# Antibody Fv designs against CsbD

The target was the general stress protein CsbD from Hyphomicrobiaceae.

Target sequence: MTDNAQAQKNTQTNTASPSGMRGEIEQKWGKFSHQEIRALKDNADLVSQVQSKYSLDHEEAKREVDAFANGRQL

Starting Fv, numbered sequentially along each chain: VH: QVQLVQSGAEVKKPGSSVKVSCKASGYTDDVYTMHWVRQAPGQGLEWMGWIYPYFDRTQYNEKFKGRVTITADKSTSTAYMELSSLRSEDTAVYYCARFDQNVFYWGQGTTVTVSS VL: DIQMTQSPSSLSASVGDRVTITCKASQNIDINLAWYQQKPGKAPKSLISSASKLLSGVPSRFSGSGSGTDFTLTISSLQPEDFATYFCQQYYSSTSTFGQGTKVEIK

A model of the two together, with the target as the first chain:
């Protein structure tokens, strides 16, 4: 079953959900697609996307992201 | 494509309260912030507060010292602004403005006249 | 609160003129700025969001620029229907604020 490890590698980028902080984004903010989550560059990008997708002003969006991140960086 | 229709004009006596409604129609995301803004005759725009029904949060302009209460009814897509202890200087047009994906959509305005 | 200061408070211009209105924020608001047009007896009409994004249905003679603290609304060739009052608004803070307005009058 060595082909199984190769097949996992070949399909992992197409079907795998993000893990860690990106997996938590998926759980908390349903308006993000998996592709959008993978494309997030940093916490500032997350703030901008949350602001737009959730119709928040910048300060409220940053408040939500900072609480979620708890000191972590993307 | 969002349309906001506000309740009709009101004439009030000093010391009373007014409650203005703002009903949203058309297809929209369920997630938005509803703002209330007023404009006294010949004056600029004055922000009063907002409600974010999805997270059940509000923010108010401190100028109104708790005289303003903003609420929403998700089942009817209607927001409300109540201003109490009315004074003659509260005479203004009151607007709702829906903040949706970085764009404000404005209601037609509700004239409130406070006179003896 | 973030103070928004518009300049000028009023101006007189002729049809065909290029008109420039500025808005200055008391602190950095990034691009969290909108521009509105308001005619007497009417609700404000949204022109621009995110400092420079022209809204659908707004004539292309309107443009916005700037980031941080200094913002500009430009009308490249003033038309008769453009005589109105223009406001900026910041939505960076949880306590939104407006500029005091710029009245554009026919010369």
């Amino acid at each position: 079953m060595t082909d199984n490890a190769q097949a996992q590698k070949n399909t992992q980028t197409n079907t795998a959900s993000p893990s860690g902080m990106r997996g938590e984004i998926e759980q908390k903010w349903g308006k993000f697609s998996h592709q959008e989550i993978r494309a997030l560059k940093d916490n500032a990008d997350l703030v901008s996307q949350v602001q737009s997708k959730y119709s928040l002003d910048h300060e409220e969006a940053k408040r939500e992201v900072d609480a979620f991140a708890n000191g972590r960086q993307l | 494509q969002v349309q906001l229709v506000q309740s009709g004009a009101e004439v009030k006596k000093p010391g009373s309260s007014v409650k203005v409604s703002c009903k949203a129609s058309g297809y929209t995301d369920d997630v938005y912030t509803m703002h209330w803004v007023r404009q006294a005759p010949g004056q600029g725009l004055e922000w009063m507060g907002w409600i974010y029904p999805y997270f059940d949060r509000t923010q108010y302009n401190e100028k109104f010292k708790g005289r303003v209460t903003i609420t929403a009814d998700k089942s009817t897509s209607t927001a409300y602004m109540e201003l109490s202890s009315l004074r003659s200087e509260d005479t203004a047009v009151y607007y709702c403005a829906r903040f949706d994906q970085n764009v404000f959509y404005w209601g037609q305005g509700t004239t409130v006249t406070v006179s003896s | 609160d973030i103070q928004m200061t518009q300049s000028p408070s009023s101006l007189s211009a002729s049809v065909g003129d290029r008109v420039t209105i500025t808005c200055k924020a008391s602190q950095n608001i990034d691009i969290n700025l909108a521009w509105y047009q308001q005619k007497p007896g009417k609700a404000p009409k949204s022109l621009i969001s995110s400092a420079s994004k022209l809204l659908s249905g707004v004539p292309s003679r309107f443009s916005g620029s700037g980031s941080g603290t200094d913002f500009t609304l430009t009308i490249s060739s003033l038309q008769p229907e453009d005589f109105a009052t223009y406001f900026c608004q910041q939505y960076y803070s949880s306590t939104s604020t407006f500029g005091q307005g710029t009245k554009v009058e026919i010369k």

All structures and changes in binding described here were computed, not measured.

## Design 1

Heavy Arg57 to Ser and heavy Asn102 to Phe made predicted binding far weaker than for the starting Fv, which remained the current lead. Arg57, in CDR-H2, had formed a salt bridge with target Glu60 that serine cannot make. Asn102, in CDR-H3, had only grazed target Gln51 and Ser52. The variant could not be placed reliably, and either edit may have been responsible.

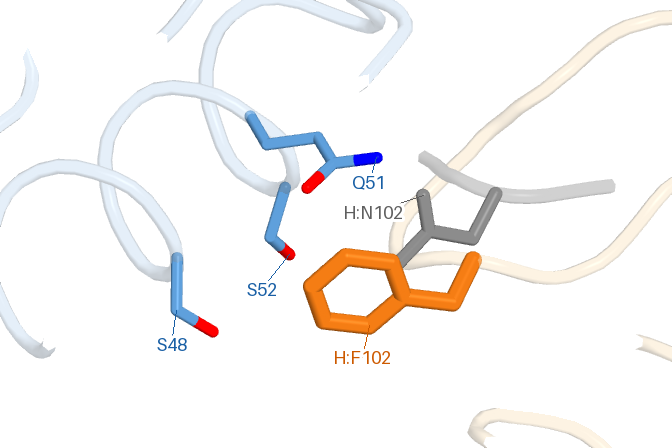
Heavy Asn102 to Phe near target Ser48, Gln51 and Ser52, with the old side chain gray, the new one orange and the target blue. Here and below, any dashes link polar atoms that lie close in one sampled model; only those that persist from model to model count as bonds in the text.

## Design 2

With heavy Asp29 to Tyr and light Tyr91 to Thr, predicted affinity fell sharply. The first edit removed the CDR-H1 charge that had paired with target Lys31. The second put a β-branched residue where the CDR-L3 backbone had hydrogen-bonded to that of target His58. No dependable binding mode emerged.

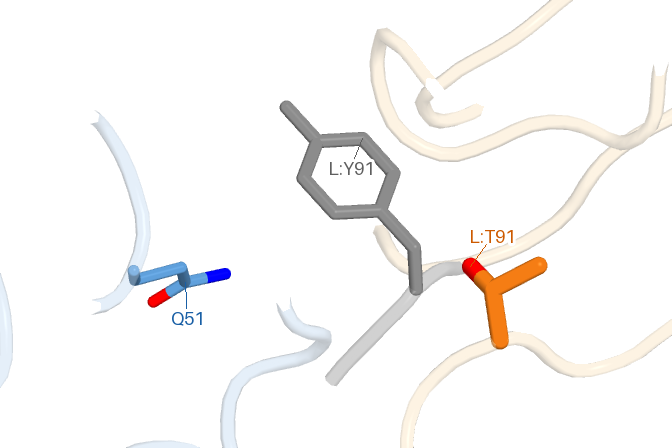
Light Tyr91 to Thr, shown with target Gln51.

## Design 3

Light Ser94 to Gly alone produced a large predicted loss. This CDR-L3 serine had hydrogen-bonded to target Glu59 and Glu60. The variant's position was uncertain, but glycine offers no hydroxyl to these acids and may also have loosened the loop.

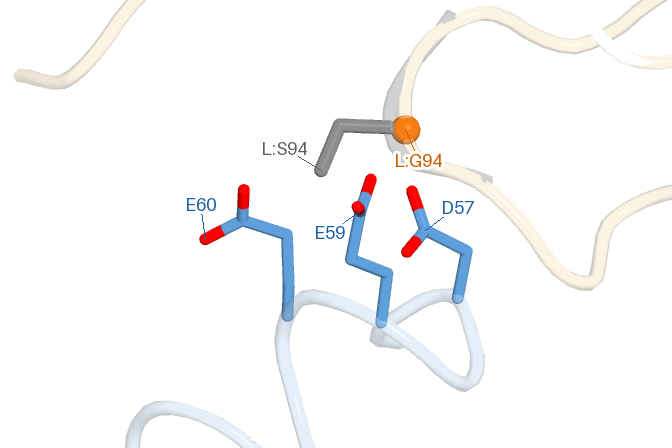
Light Ser94 to Gly beside target Asp57, Glu59 and Glu60.

## Design 4

Heavy Asn102 to Leu with light Tyr91 to Phe gave a better predicted binder, which became the current lead. Leucine settled against target Gln51 and Ser52, which asparagine had hardly reached, while Phe91 kept the backbone hydrogen bond to target His58. Closer packing at heavy 102 was a plausible cause, although neither edit was tested alone.

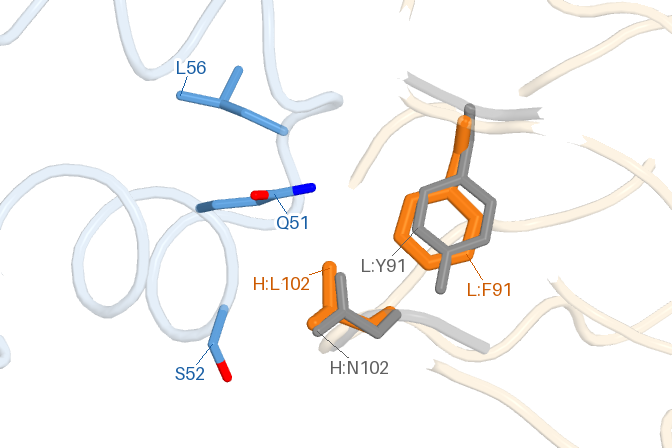
Heavy Asn102 to Leu and light Tyr91 to Phe, with target Gln51, Ser52 and Leu56.

## Design 5

Light Asn32 to Phe and light Tyr92 to Lys were predicted to make the Fv bind much more weakly. In CDR-L1, Phe32 lay against target Gln51 and His58 but lacked asparagine's hydrogen bond to Gln51. Lys92 kept tyrosine's backbone bonds to target His58 and Glu59 and still touched His58, while neighbouring light Ser93 lost its bond to Glu59. The added nonpolar contact apparently did not make up for what was lost.

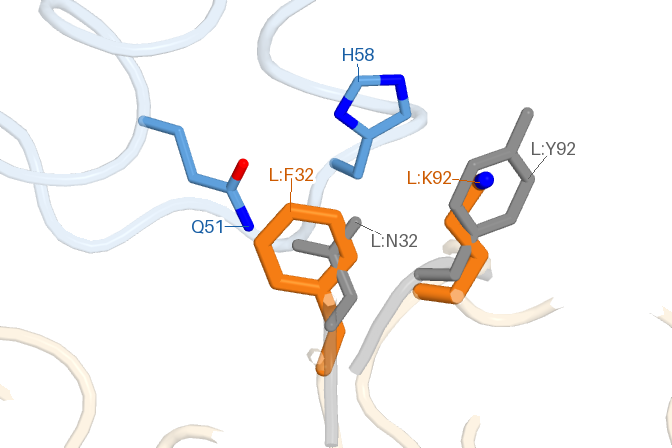
Light Tyr92 to Lys and light Asn32 to Phe, with target Gln51 and His58.

## Design 6

A large predicted loss followed heavy Asp100 to Asn and light Ser93 to Lys. Asp100 had only brushed target Ser55, whereas Ser93 had hydrogen-bonded to target Glu59. Lysine might seem a natural partner for that acid, but no trustworthy complex was obtained, and the edits' effects could not be separated.

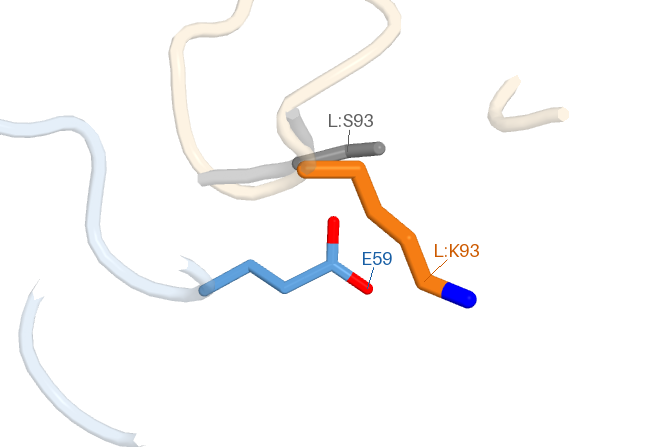
Light Ser93 to Lys next to target Glu59.

## Design 7

Heavy Arg57 to His with heavy Asp100 to Ser yielded a poorer predicted binder. In the current lead, Arg57 formed salt bridges with target Glu60 and Glu64, despite lying near target Arg63. Histidine, shorter and mostly neutral, scarcely reached either acid. Ser100 stayed as marginal to target Ser55 as aspartate had been. The lost salt bridges probably outweighed new contacts from heavy Tyr54 to target Tyr54 and from light Ser94 to target Asp57.

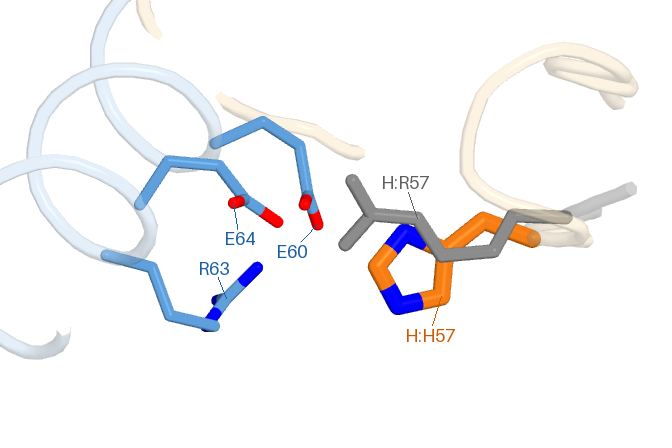
Heavy Arg57 to His, with target Glu60, Arg63 and Glu64.

## Design 8

After light Asn32 to Gly, predicted binding was much weaker. The hydrogen bond to target Gln51 disappeared, as did the backbone bond between light Phe91 and target His58. This suggested that asparagine both engaged the target and helped hold CDR-L3 against it.

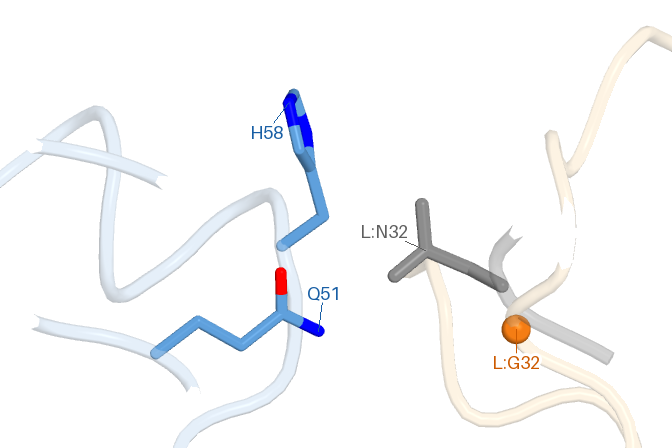
Light Asn32 to Gly near target Gln51 and His58.

## Design 9

Heavy Tyr52 to Arg raised predicted affinity, and this design became the current lead. The CDR-H2 tyrosine had hydrogen-bonded to the backbone of target Tyr54 and rested on target Leu56. Arginine gave up that bond, kept the Leu56 contact and added a salt bridge to target Asp57. Its long, positive side chain seemed well suited to a loop with adjacent nonpolar and acidic residues.

Nearby contacts shifted too. Heavy Phe55 met target Tyr54, light Tyr92 leaned on target Glu59, and light Ser94 bonded to Asp57. Heavy Trp50 left target Glu60, and light Ser93 and Ser94 lost hydrogen bonds to Glu59.

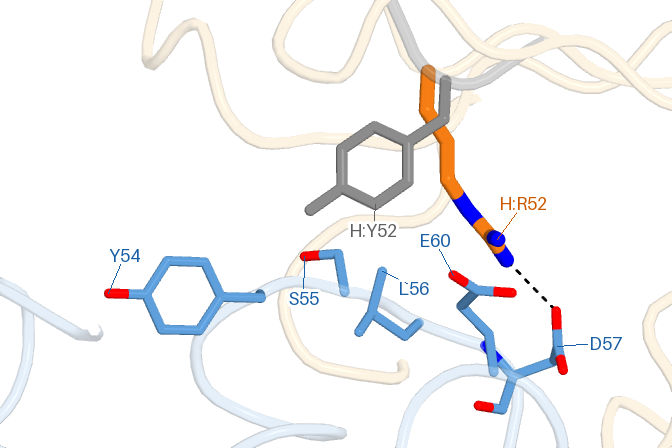
Heavy Tyr52 to Arg, with target Tyr54, Ser55, Leu56, Asp57 and Glu60.

## Design 10

Predicted affinity dropped steeply with heavy Leu102 to Val and light Tyr92 to Leu. Valine has less reach than the leucine that had covered target Gln51 and Ser52, and Leu92 lacks the ring of the tyrosine that had lain against target His58 and Glu59. Either could have impaired packing, but the modelled complex was too uncertain to tell.

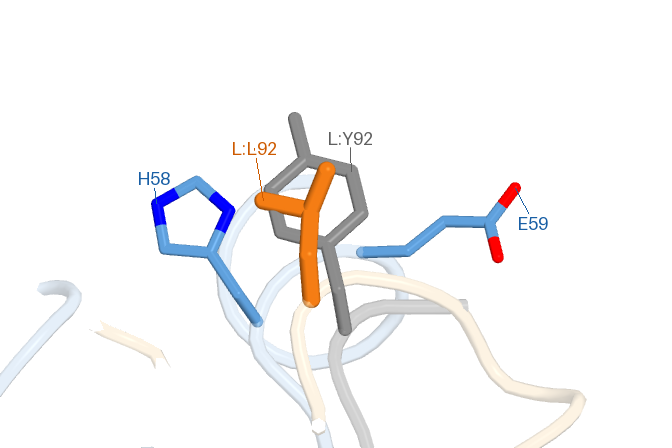
Light Tyr92 to Leu beside target His58 and Glu59.

## Design 11

Heavy Phe99 to Asn and light Asn32 to Glu made a far poorer predicted binder. Phe99, in CDR-H3, had rested against target Ser55, and Asn32 had bonded to target Gln51 while touching His58. The pair removed an aromatic surface and added negative charge facing an already acidic region. With no reliable placement, both remained possible causes.

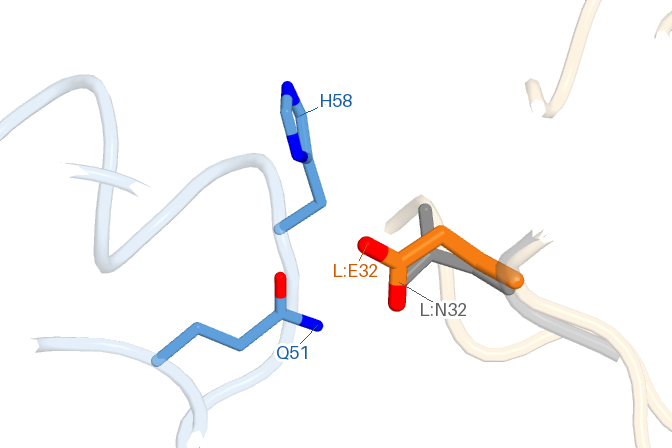
Light Asn32 to Glu, with the variant overlaid on the earlier design's pose near target Gln51 and His58.

## Design 12

Heavy Leu102 to Tyr brought a large predicted loss. Tyrosine preserved the packing against target Gln51 and Ser52 and added hydrogen bonding to target Ser48, including its backbone. These contacts did not explain the result, though the larger ring may have been hard to accommodate.

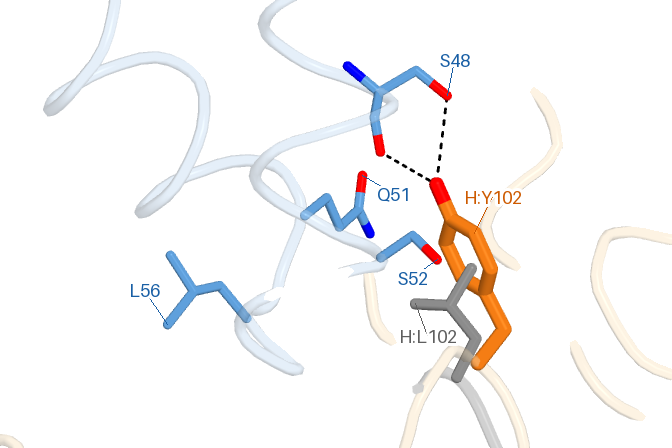
Heavy Leu102 to Tyr among target Ser48, Gln51, Ser52 and Leu56.

## Design 13

The design carrying heavy Arg57 to Tyr and light Ser94 to Gly was predicted to bind far more weakly. It lacked the charge that had paired with target Glu60 and the hydroxyl of the serine that had bonded to target Asp57, and its binding mode was unresolved. Gly94 had been costly alone in design 3, so little could be inferred about Tyr57.

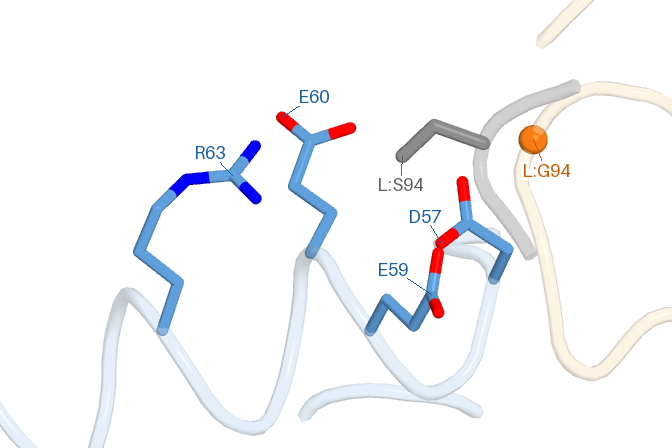
Light Ser94 to Gly, with target Asp57, Glu59, Glu60 and Arg63.

## Design 14

Light Tyr92 to Thr left predicted binding much weaker. Tyrosine had packed against target His58 and Glu59 while bonding to their backbone. Threonine could in principle make the same backbone bonds, yet the Fv found no convincing position, suggesting that the tyrosine side chain itself mattered.

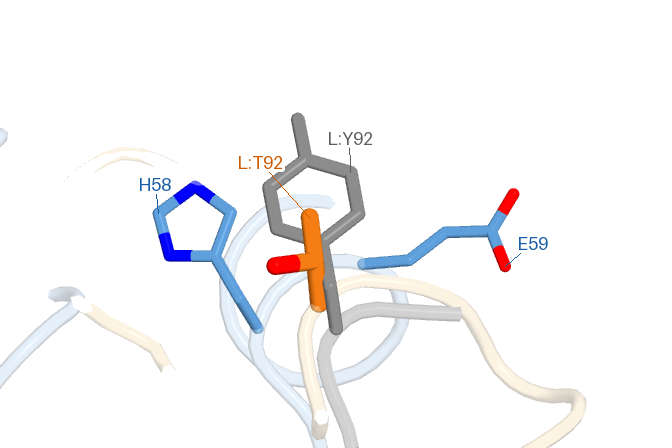
Light Tyr92 to Thr near target His58 and Glu59.

## Design 15

With light Ser93 to Tyr, predicted affinity fell. Both residues made only glancing contact with target Asp57 and Glu59. Light Ser94 regained a hydrogen bond to Glu59, but light Tyr92 lost its packing there, so the extra bulk may have disturbed the loop while adding little.

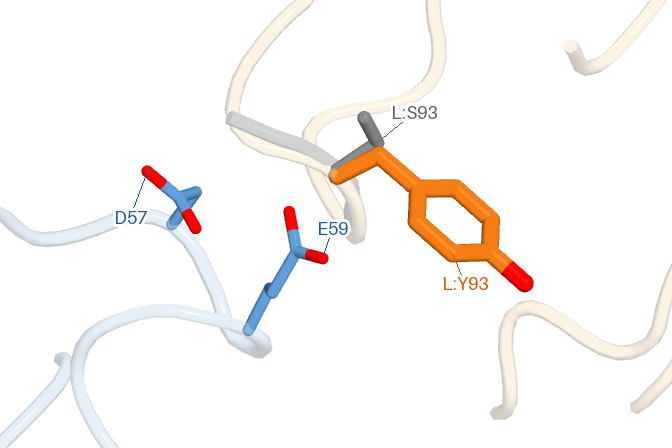
Light Ser93 to Tyr beside target Asp57 and Glu59.

## Design 16

Light Tyr92 to Gly together with light Ser94 to Asn caused a large predicted loss. The edits removed the side chain lying on target His58 and Glu59 and enlarged the one bonded to target Asp57. The complex could not be modelled with confidence. The result fitted a need for Tyr92 but did not isolate the effect of Asn94.

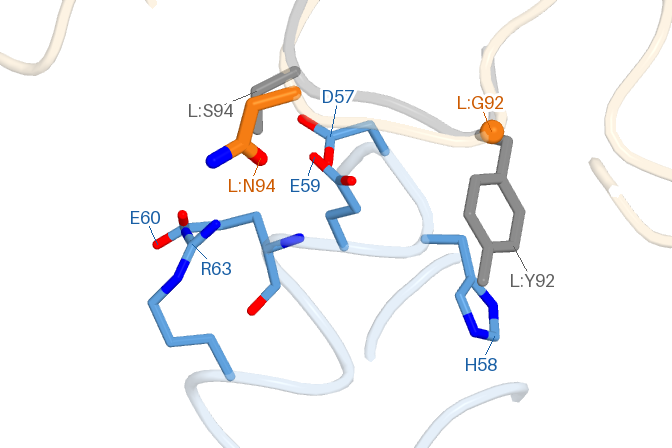
Light Tyr92 to Gly and light Ser94 to Asn, with the variant overlaid on the earlier design's pose near target Asp57, His58, Glu59, Glu60 and Arg63.

## Design 17

Heavy Thr33 to Ala with light Asp30 to Leu strengthened predicted binding and became the current lead. In CDR-H1, alanine gave up threonine's hydrogen bond to the backbone of target Ser55. In CDR-L1, Leu30 just reached target His58, where aspartate had made no lasting contact.

Elsewhere, heavy Tyr32 came against Ser55, heavy Trp50 returned to target Glu60, and heavy Arg52 moved its salt bridge from target Asp57 to Glu60. Heavy Val31 lost contact with target Lys31 and Tyr54. A smaller residue 33 may have let the heavy loops resettle, or removing Asp30 may have eased charge repulsion, but neither edit could be credited alone.

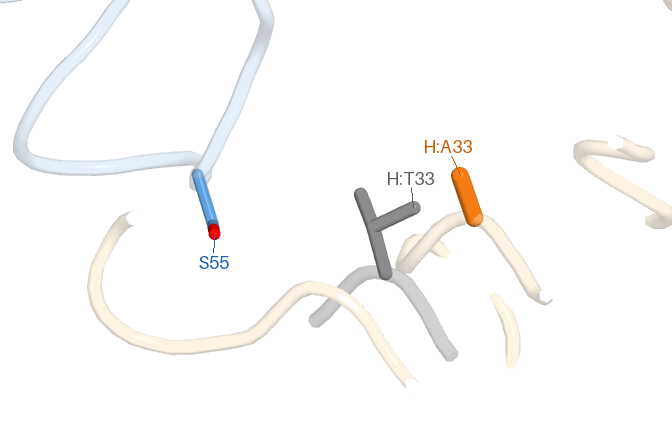
Heavy Thr33 to Ala next to target Ser55.

## Final design

Design 17 was the best overall, with a confidently modelled interface and much stronger predicted binding than the starting Fv. It carried heavy Thr33 to Ala, Tyr52 to Arg and Asn102 to Leu, plus light Asp30 to Leu and Tyr91 to Phe.

Final sequence: VH: QVQLVQSGAEVKKPGSSVKVSCKASGYTDDVYAMHWVRQAPGQGLEWMGWIRPYFDRTQYNEKFKGRVTITADKSTSTAYMELSSLRSEDTAVYYCARFDQLVFYWGQGTTVTVSS VL: DIQMTQSPSSLSASVGDRVTITCKASQNILINLAWYQQKPGKAPKSLISSASKLLSGVPSRFSGSGSGTDFTLTISSLQPEDFATYFCQQFYSSTSTFGQGTKVEIK

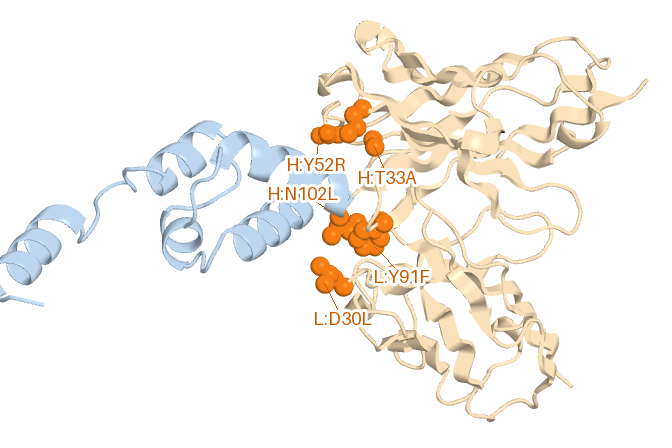
The whole final complex, with the target pale blue, the binder pale orange and side chains that differ from the start as orange spheres.

## What the target wants from a binder

The final interface centred on the target's Ser55–Asp57 loop and its flanking helices. The predictions favored arginine at heavy 52 and 57, both pairing with target Glu60 despite nearby Arg63. At heavy 102 they favored leucine, against target Gln51 and Ser55. The CDR-H3 backbone from heavy 99 to 102 hydrogen-bonded to Ser55, and heavy Tyr32, Trp50 and Phe99 supplied aromatic packing.

On the light chain, they favored Asn32 as a polar partner for target Gln51, and Phe91 and Tyr92 where the CDR-L3 backbone paired with target His58 and Glu59. Small hydroxyl side chains suited light 93 and 94, facing target Asp57 and Glu59.

Single edits argued against glycine at light 32 or 94, threonine at light 92, and tyrosine at light 93 or heavy 102. Replacing heavy Arg57 or Phe99 also accompanied predicted losses, though only in paired edits. Extra hydrogen bonds alone did not ensure a predicted gain, and the favored designs combined positive charge at the acidic patch with closely fitting nonpolar side chains.